The target, a DOMON-like domain-containing protein from Stakelama (possibly just one domain of it): MQLALSCHPDTPQSALSGITVTISPRRGACLSLSFRARGEVDAICWPGTEPRGEGPWTRADELWRHSCFEAFIARADAPGYREINLAMSDKWAGYRFSGYRADTARADDVALLAGKWRRLPERAELHALIELPPEYRRSDLMVGLSAVIEAKDGAKSYWALRHPAGSPDFHHADCFAARIAAPEAA

The starting design, a 69-residue minibinder: MVTEEEIEKELKEKEKERKRLSEKLKKGNISDEELKELKKVLPDIIFEIDPDSPEDQELFDIFIEILKR

The predicted pose of the binder on its target:
């Protein structure tokens, strides 16, 4: 399925015409995502200088301080969620929460199995294959997709599938606007 | 500087090697050395697979299992 992110109305920007995310058919506890930002790509501060990257990927914290893409994954039938952050610097992060911003910790039960990204004059693309905890295999998933975009003029814009009322807040349940059905039994 | 013809030739060569390795992998006829080389190129391959193709979905599952090793 292909989904569009909305720029939060309190964080206007003019560099990008849009951000879309493709979710490939789900395979067990694996989720494949493709983020595509279109527009004036050179007007964005990206966390690295290379025009492309294919790894090796390493974990880093605080990727949201600069331009990054994010996925939030919850089971529809259980509390808690995982947050995955992906940056165009071959850096990623995984966190687990027991509820809204609660009991934050590194998630040792998620992995970035593969990733690559590239920047073109009018398009930036990031692809990720994420392994989720084994218990996610059998549940419908509620997914939030988002991006933090830092422009070279210093403006930050916050993009999500859906925004709650008030300030940008990607952890809010309203943001988990995509439902991914559990795979059929093998 | 590469030309469009060189890019197209490289893509066709990569597609041939991808198909050759996938057929060997499906048949279980791949050496340890070939498996190691496949792991190096899997990030380039796995995002090119058609998720709506039944053949490609089976190959996708195989590639996931390799990446987990």
């Amino acid at each position: 399925m292909q989904l569009a992110l909305s720029c939060h109305p309190d964080t206007p920007q003019s560099a990008l015409s849009g951000i879309t995310v493709t979710i490939s058919p789900r395979r067990g506890a694996c989720l494949s995502l493709s983020f595509r930002a279109r527009g004036e790509v050179d007007a964005i501060c990206w966390p690295g200088t290379e025009p492309r990257g294919e790894g090796p990927w390493t974990r880093a914290d605080e990727l949201w301080r600069h331009s990054c893409f994010e996925a939030f994954i919850a089971r529809a039938d259980a509390p808690g969620y995982r947050e995955i952050n992906l940056a165009m610097s071959d850096k990623w992060a995984g966190y687990r929460f027991s509820g809204y911003r609660a009991d934050t910790a590194r998630a040792d039960d998620v992995a970035l199995l593969a990733g690559k990204w590239r920047r073109l004059p009018e398009r930036a693309e990031l692809h990720a294959l994420i392994e989720l905890p084994p218990e996610y295999r059998r549940s419908d998933l509620m997914v939030g997709l988002s991006a933090v975009i830092e422009a070279k003029d210093g403006a930050k814009s916050y993009w999500a599938l859906r925004h709650p009322a008030g300030s940008p807040d990607f952890h809010h349940a309203d943001c988990f606007a995509a439902r991914i059905a559990a795979p059929e039994a093998a | 500087m590469v030309t469009e013809e060189e890019i197209e030739k490289e893509l066709k060569e990569k597609e041939k090697e991808r198909k050759r390795l996938s057929e060997k992998l499906k048949k279980g006829n791949i050496s340890d050395e070939e498996l190691k080389e496949l792991k190096k190129v899997l990030p380039d391959i796995i995002f090119e697979i058609d998720p709506d193709s039944p053949e490609d979905q089976e190959l996708f599952d195989i590639f996931i299992e390799i990446l987990k090793r």

The site is a stretch of target strands and neighboring loops. Binder F47, in helix 2, lies across target A114, G115, K116 and H127 through L129, while binder I64, in helix 3, rests on target C30. Binder E48, D61 and K68 form salt bridges with target K116, R27 and E131, respectively. All structures and effects on binding described here come from prediction, not from laboratory measurement. Each mutant is built on and compared with the reference, the best binder so far.

What happens when D44E and F47Y in helix 2 are combined with K68D in helix 3? Predicted affinity decreases, and the mutant cannot be placed reliably. E44 keeps a negative charge that sat near target E54, Y47 adds a hydroxyl to a closely packed ring, and D68 turns the partner of target E131 into a like charge. Any of these could be responsible.

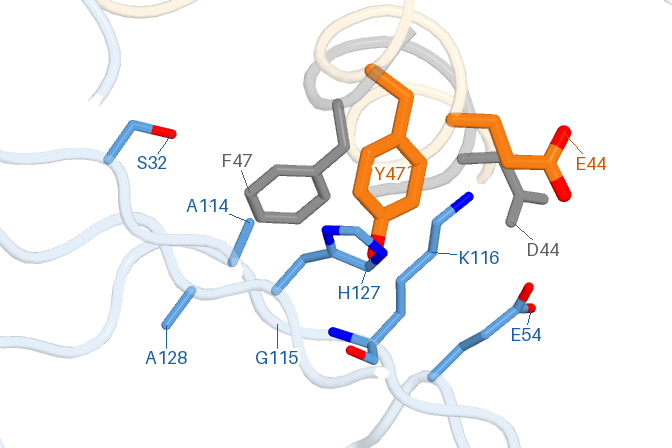
F47Y and D44E laid onto the reference pose near target E54, A114, K116 and H127, with old side chains gray, new ones orange and target residues blue. These views use one predicted model apiece and draw its polar contacts as dashes; the text goes by what most predictions agree on, which may be fewer bonds.

How does the binder fare with I46T in helix 2 and P51Y in the following loop? It is predicted to bind more weakly, with no dependable pose. Binder I46 grazed target A114 and L129, and binder P51 rested on target P25. Threonine offers less hydrophobic surface and tyrosine needs more room, but their effects cannot be separated.

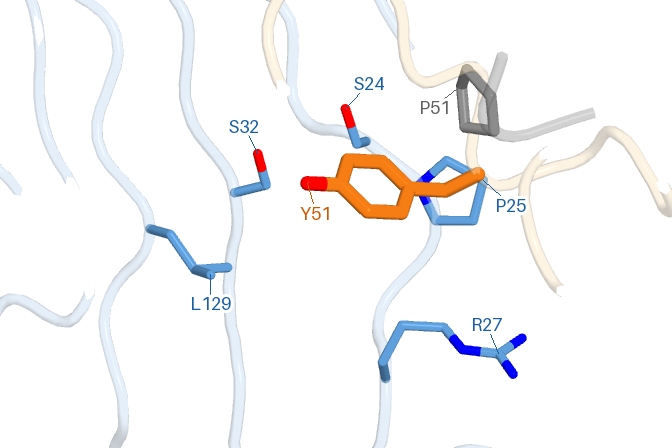
P51Y laid onto the reference pose near target S24, P25 and R27.

What about K9E in helix 1, with E37D and L38M in helix 2? Predicted affinity is essentially unchanged. None of these positions holds a lasting contact before or after. Binder M1 and K14 pick up contacts with target L120 and E54, but the starting design remains the reference.

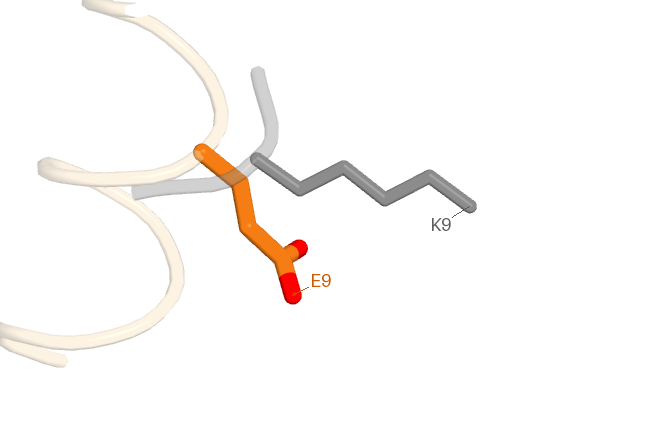
K9E, with the old binder laid onto the new pose and no target residue near enough to draw.

Suppose F47H is paired with P51W? The pair is predicted to weaken binding, and the pose becomes uncertain. Histidine is smaller and more polar than the phenylalanine that covered target A114 and L129, while tryptophan may crowd target P25. Either is a plausible cause.

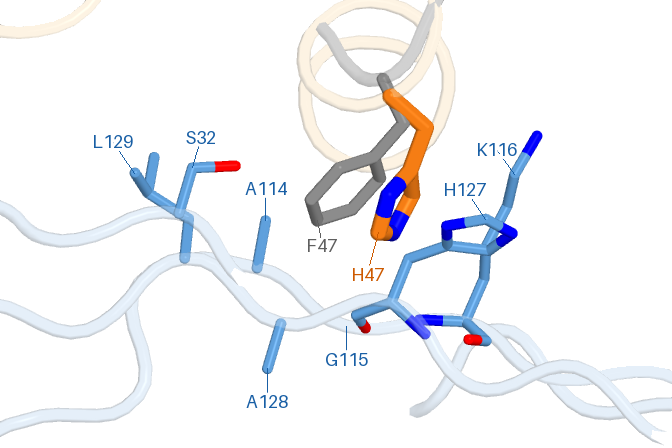
F47H laid onto the reference pose near target A114, K116, H127 and L129.

What does R18K, in helix 1, do on its own? It is predicted to strengthen binding and becomes the reference. Neither side chain steadily touches the target, so local contacts do not explain the gain. Elsewhere, binder M1 and E4 settle against target L120 and binder D44 gains a backbone hydrogen bond to target K116, while binder P51 loosens from target P25.

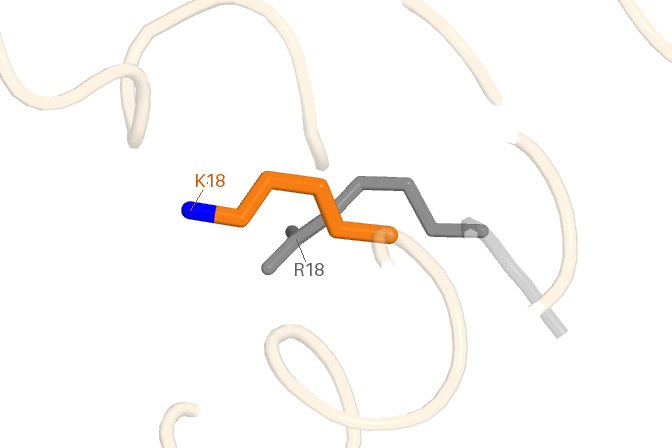
R18K, with no target residue near enough to draw.

And I62Q, in helix 3? Predicted affinity stays about level, so the reference stands. Position 62 has no stable target contact with either side chain, which may be why it tolerates a polar one. Binder Q57 loses a hydrogen bond to target R27 at little apparent cost.

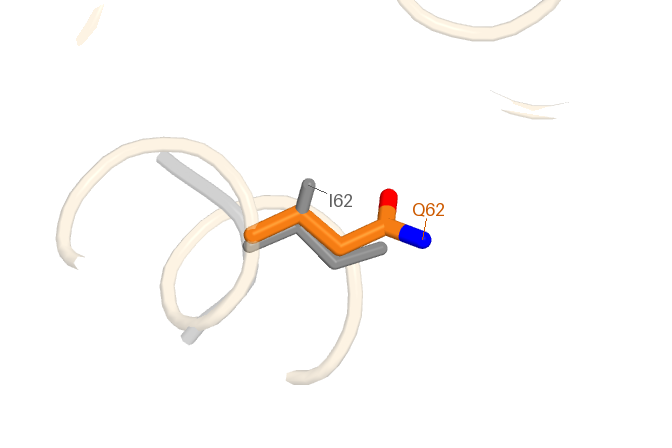
I62Q, with no target residue near enough to draw.

What follows from L67D, also in helix 3? Predicted affinity decreases sharply, and no reliable pose remains. The leucine only brushed target L113, A114 and L129, but that patch is hydrophobic and a charge beside it is probably costly. Leucine may also support the binder's own fold.

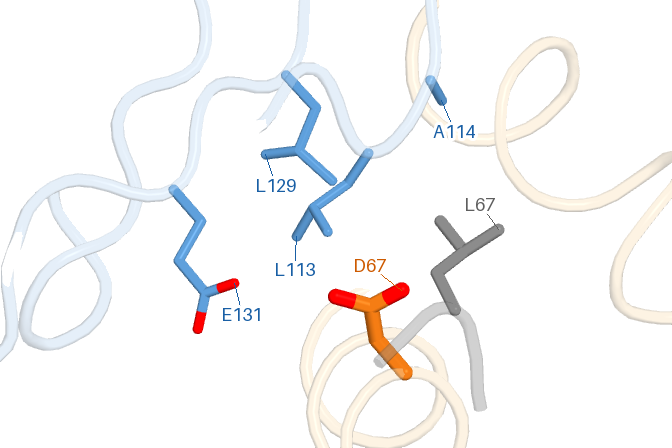
L67D laid onto the reference pose near target L113, A114, L129 and E131.

How do E48F in helix 2 and D61S and L67F in helix 3 perform together? The mutant is predicted to bind far more weakly and has no convincing placement. It gives up the acids that paired with target K116 and R27, and puts a bulkier ring at binder position 67. The lost salt bridges are likely contributors, though no mutation is isolated.

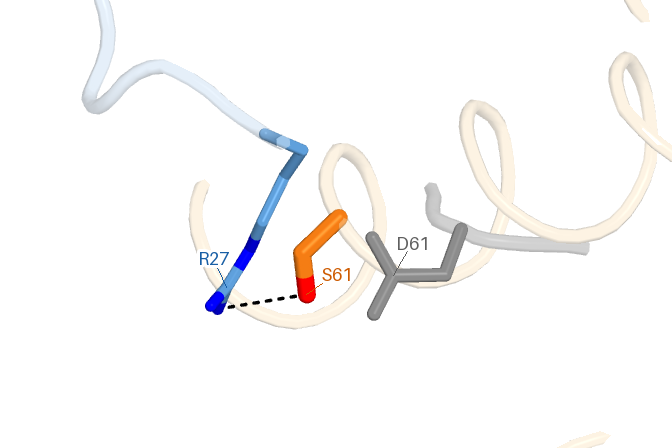
D61S beside target R27.

What is the effect of P51A in the binder's loop? Predicted affinity hardly moves, and the reference is kept. Alanine sits against target P25, which the proline only skimmed, while a few contacts fade elsewhere, including binder E4 with target L120. Proline itself seems dispensable here.

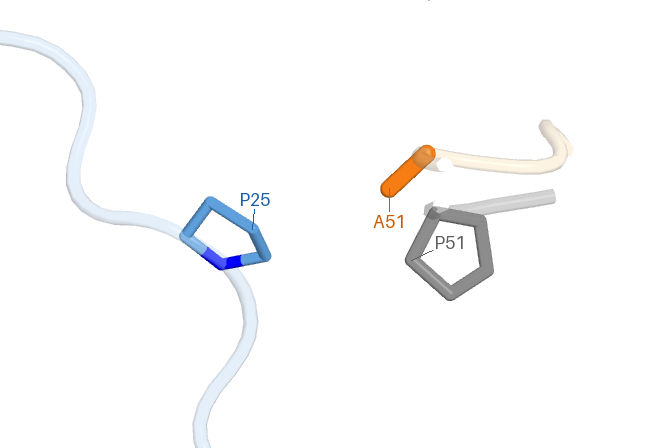
P51A beside target P25.

What comes of K14N in helix 1 with D44K in helix 2? Predicted affinity increases greatly, making this the new reference. Binder K14 sat near the positive target K116 and R118, and neutral asparagine removes that like-charge pairing. Binder D44 faced the negative target E54; lysine now forms a salt bridge with it and keeps the backbone hydrogen bond to target K116. Binder M1 also reaches target V41 and D42, and binder V2 meets target L120. Relief of repulsion is a reasonable explanation, with the credit belonging to the pair.

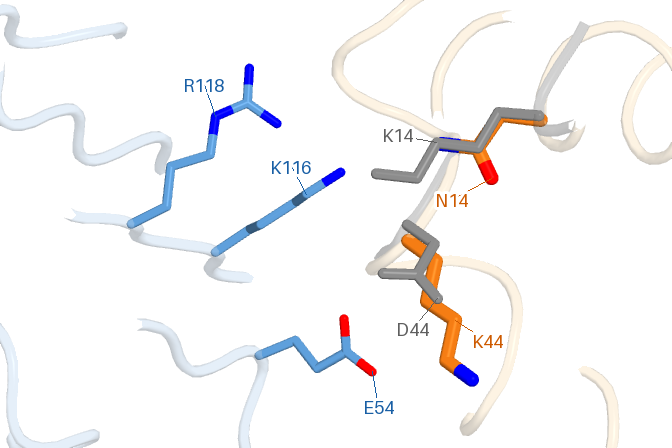
D44K and K14N with target E54, K116 and R118.

Where do V2D, near the N-terminus, and K44F lead? They are predicted to weaken binding severely. Binder V2 nestled against target P51, R52 and L120 and made a backbone hydrogen bond with target R119; aspartate only skims that surface. Binder F44 still touches target E54 but cannot form the salt bridge. Binder M1 and E4 also lose contacts, suggesting a loosened N-terminus.

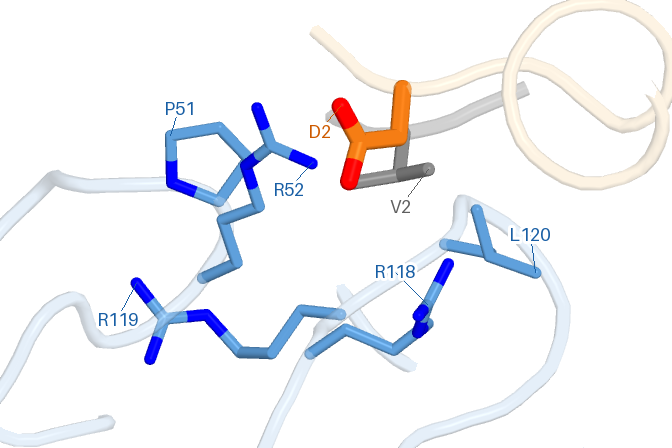
V2D near target P51, R52, R119 and L120.

What if helix 2 carries I46L and E48A? Binding is predicted to be much weaker. Binder L46 makes fuller contact with target L129 than isoleucine did, but A48 loses the salt bridge to target K116. That loss is the likelier cause, especially as the mutant containing E48F also fared badly.

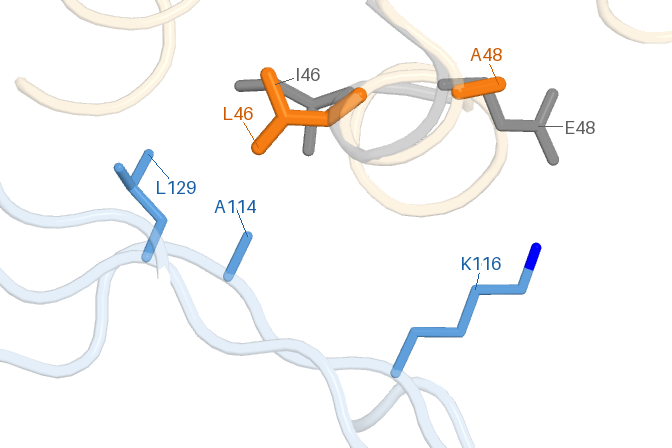
I46L and E48A with target A114, K116 and L129.

How does the combination of I7V in helix 1, L42I in helix 2 and P51L turn out? It is predicted to bind more tightly, and all three mutations enter the reference. Binder V7 touches target L120 as well as R118, binder L51 reaches target R27 as well as P25, and binder position 42 stays out of contact. Binder I46 and F60 close onto target L129, although some contacts, such as binder K68 with target L113, disappear. Better nonpolar packing may explain the gain, but no single mutation can claim it.

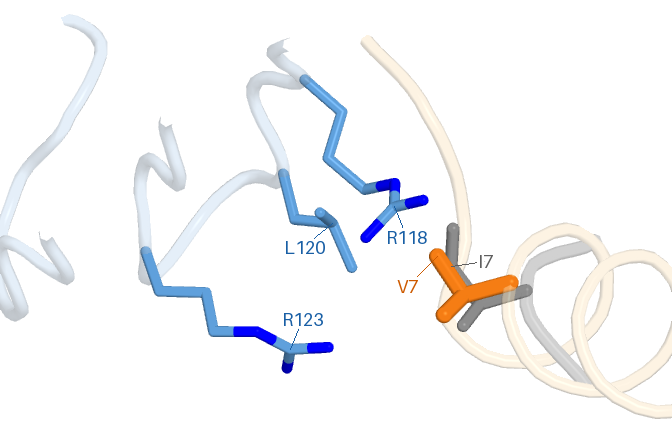
I7V with target R118, L120 and R123.

What results from D61E and L67N in helix 3? Predicted affinity decreases steeply. Glutamate keeps the charge yet loses the salt bridge to target R27, so side-chain length may matter. Binder N67 lies against target L113, putting a polar amide on a hydrophobic surface. The bridge from binder K44 to target E54 also breaks, suggesting a wider shift.

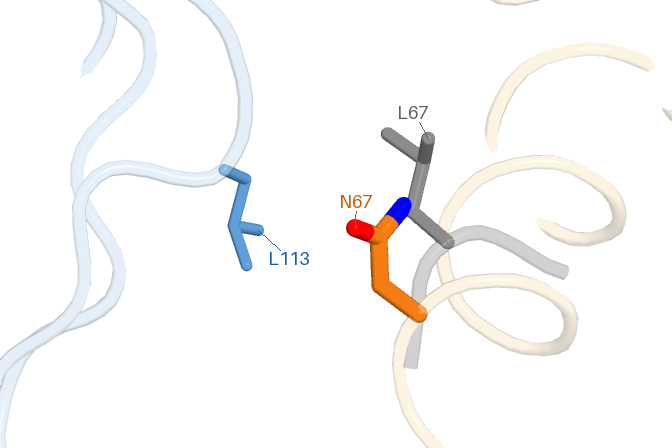
L67N beside target L113.

What about V7W and N14E in helix 1, plus D52I in the binder's loop? Together they are predicted to weaken binding. Binder W7 extends to target E125, binder E14 forms salt bridges with target K116 and R118, and binder I52 loses aspartate's faint contact with target P25. Meanwhile, binder E10 loses its bridge to target K116, and binder V2 and E4 shed contacts. The new interactions may displace existing ones, but the contacts do not settle the cause.

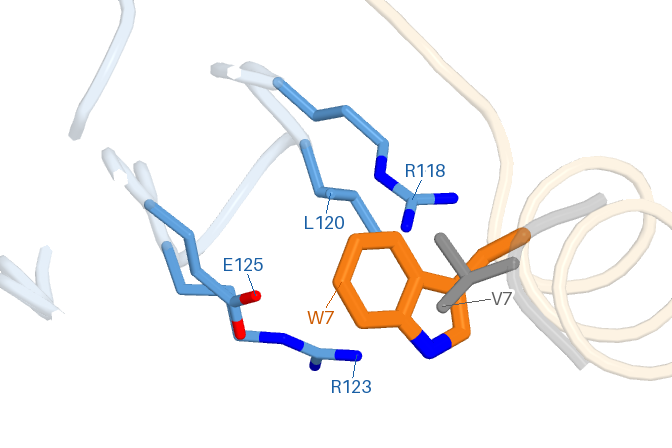
V7W with target R118, L120, R123 and E125.

What does E10F, in helix 1, do alone? It causes a large decrease in predicted affinity. The glutamate bridged target R52, K116 and R118, whereas phenylalanine finds no lasting contact, and binder M1 pulls away from target V41, D42 and R119. This positive cluster appears to need an acidic partner.

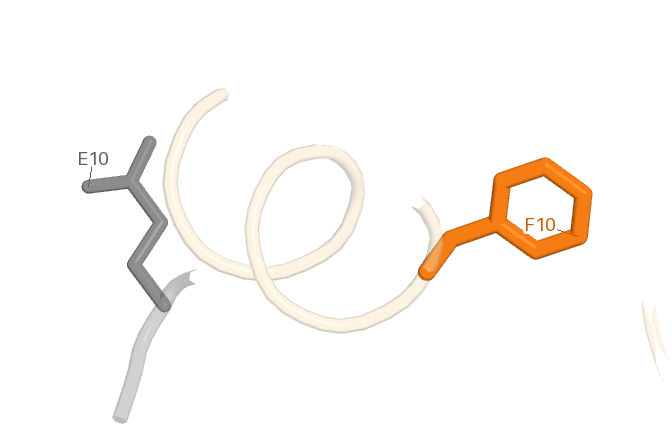
E10F, with the old binder laid onto the new pose and no target residue near enough to draw.

The best design carries I7V, K14N, R18K, L42I, D44K and P51L. It has a confidently modelled interface and is predicted to bind far more tightly than the starting design.

Its sequence: MVTEEEVEKELKENEKEKKRLSEKLKKGNISDEELKELKKVIPKIIFEIDLDSPEDQELFDIFIEILKR

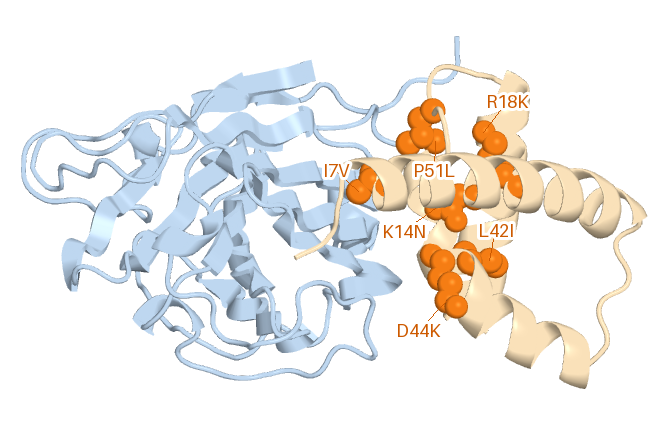
The whole final complex, with the target pale blue, the binder pale orange and side chains that differ from the start as orange spheres.

For this target, the predictions favor a hydrophobic center surrounded by matched charges. Binder F47, I46, F60 and I64 cover the surface around target L129, A114 and C30, with leucine preferred nearby at binder position 67. Binder M1, V2 and V7 supply nonpolar contact around target L120, and binder L51 suits target P25 and R27. Around this packing, the favored pairs are binder E10 with target R52, K116 and R118, binder E48 with target K116, binder D61 with target R27, binder K44 with target E54, and binder K68 with target E131. A neutral side chain at binder position 14 accompanies the largest step up.

The clearest things to avoid, each tested alone, are aspartate at binder position 67 and replacing the acid at 10 with phenylalanine. Combined mutations also argue, less directly, against an acid at 2, a polar ring at 47, a large aromatic at 51, and disturbing the salt bridges at 44, 48, 61 and 68.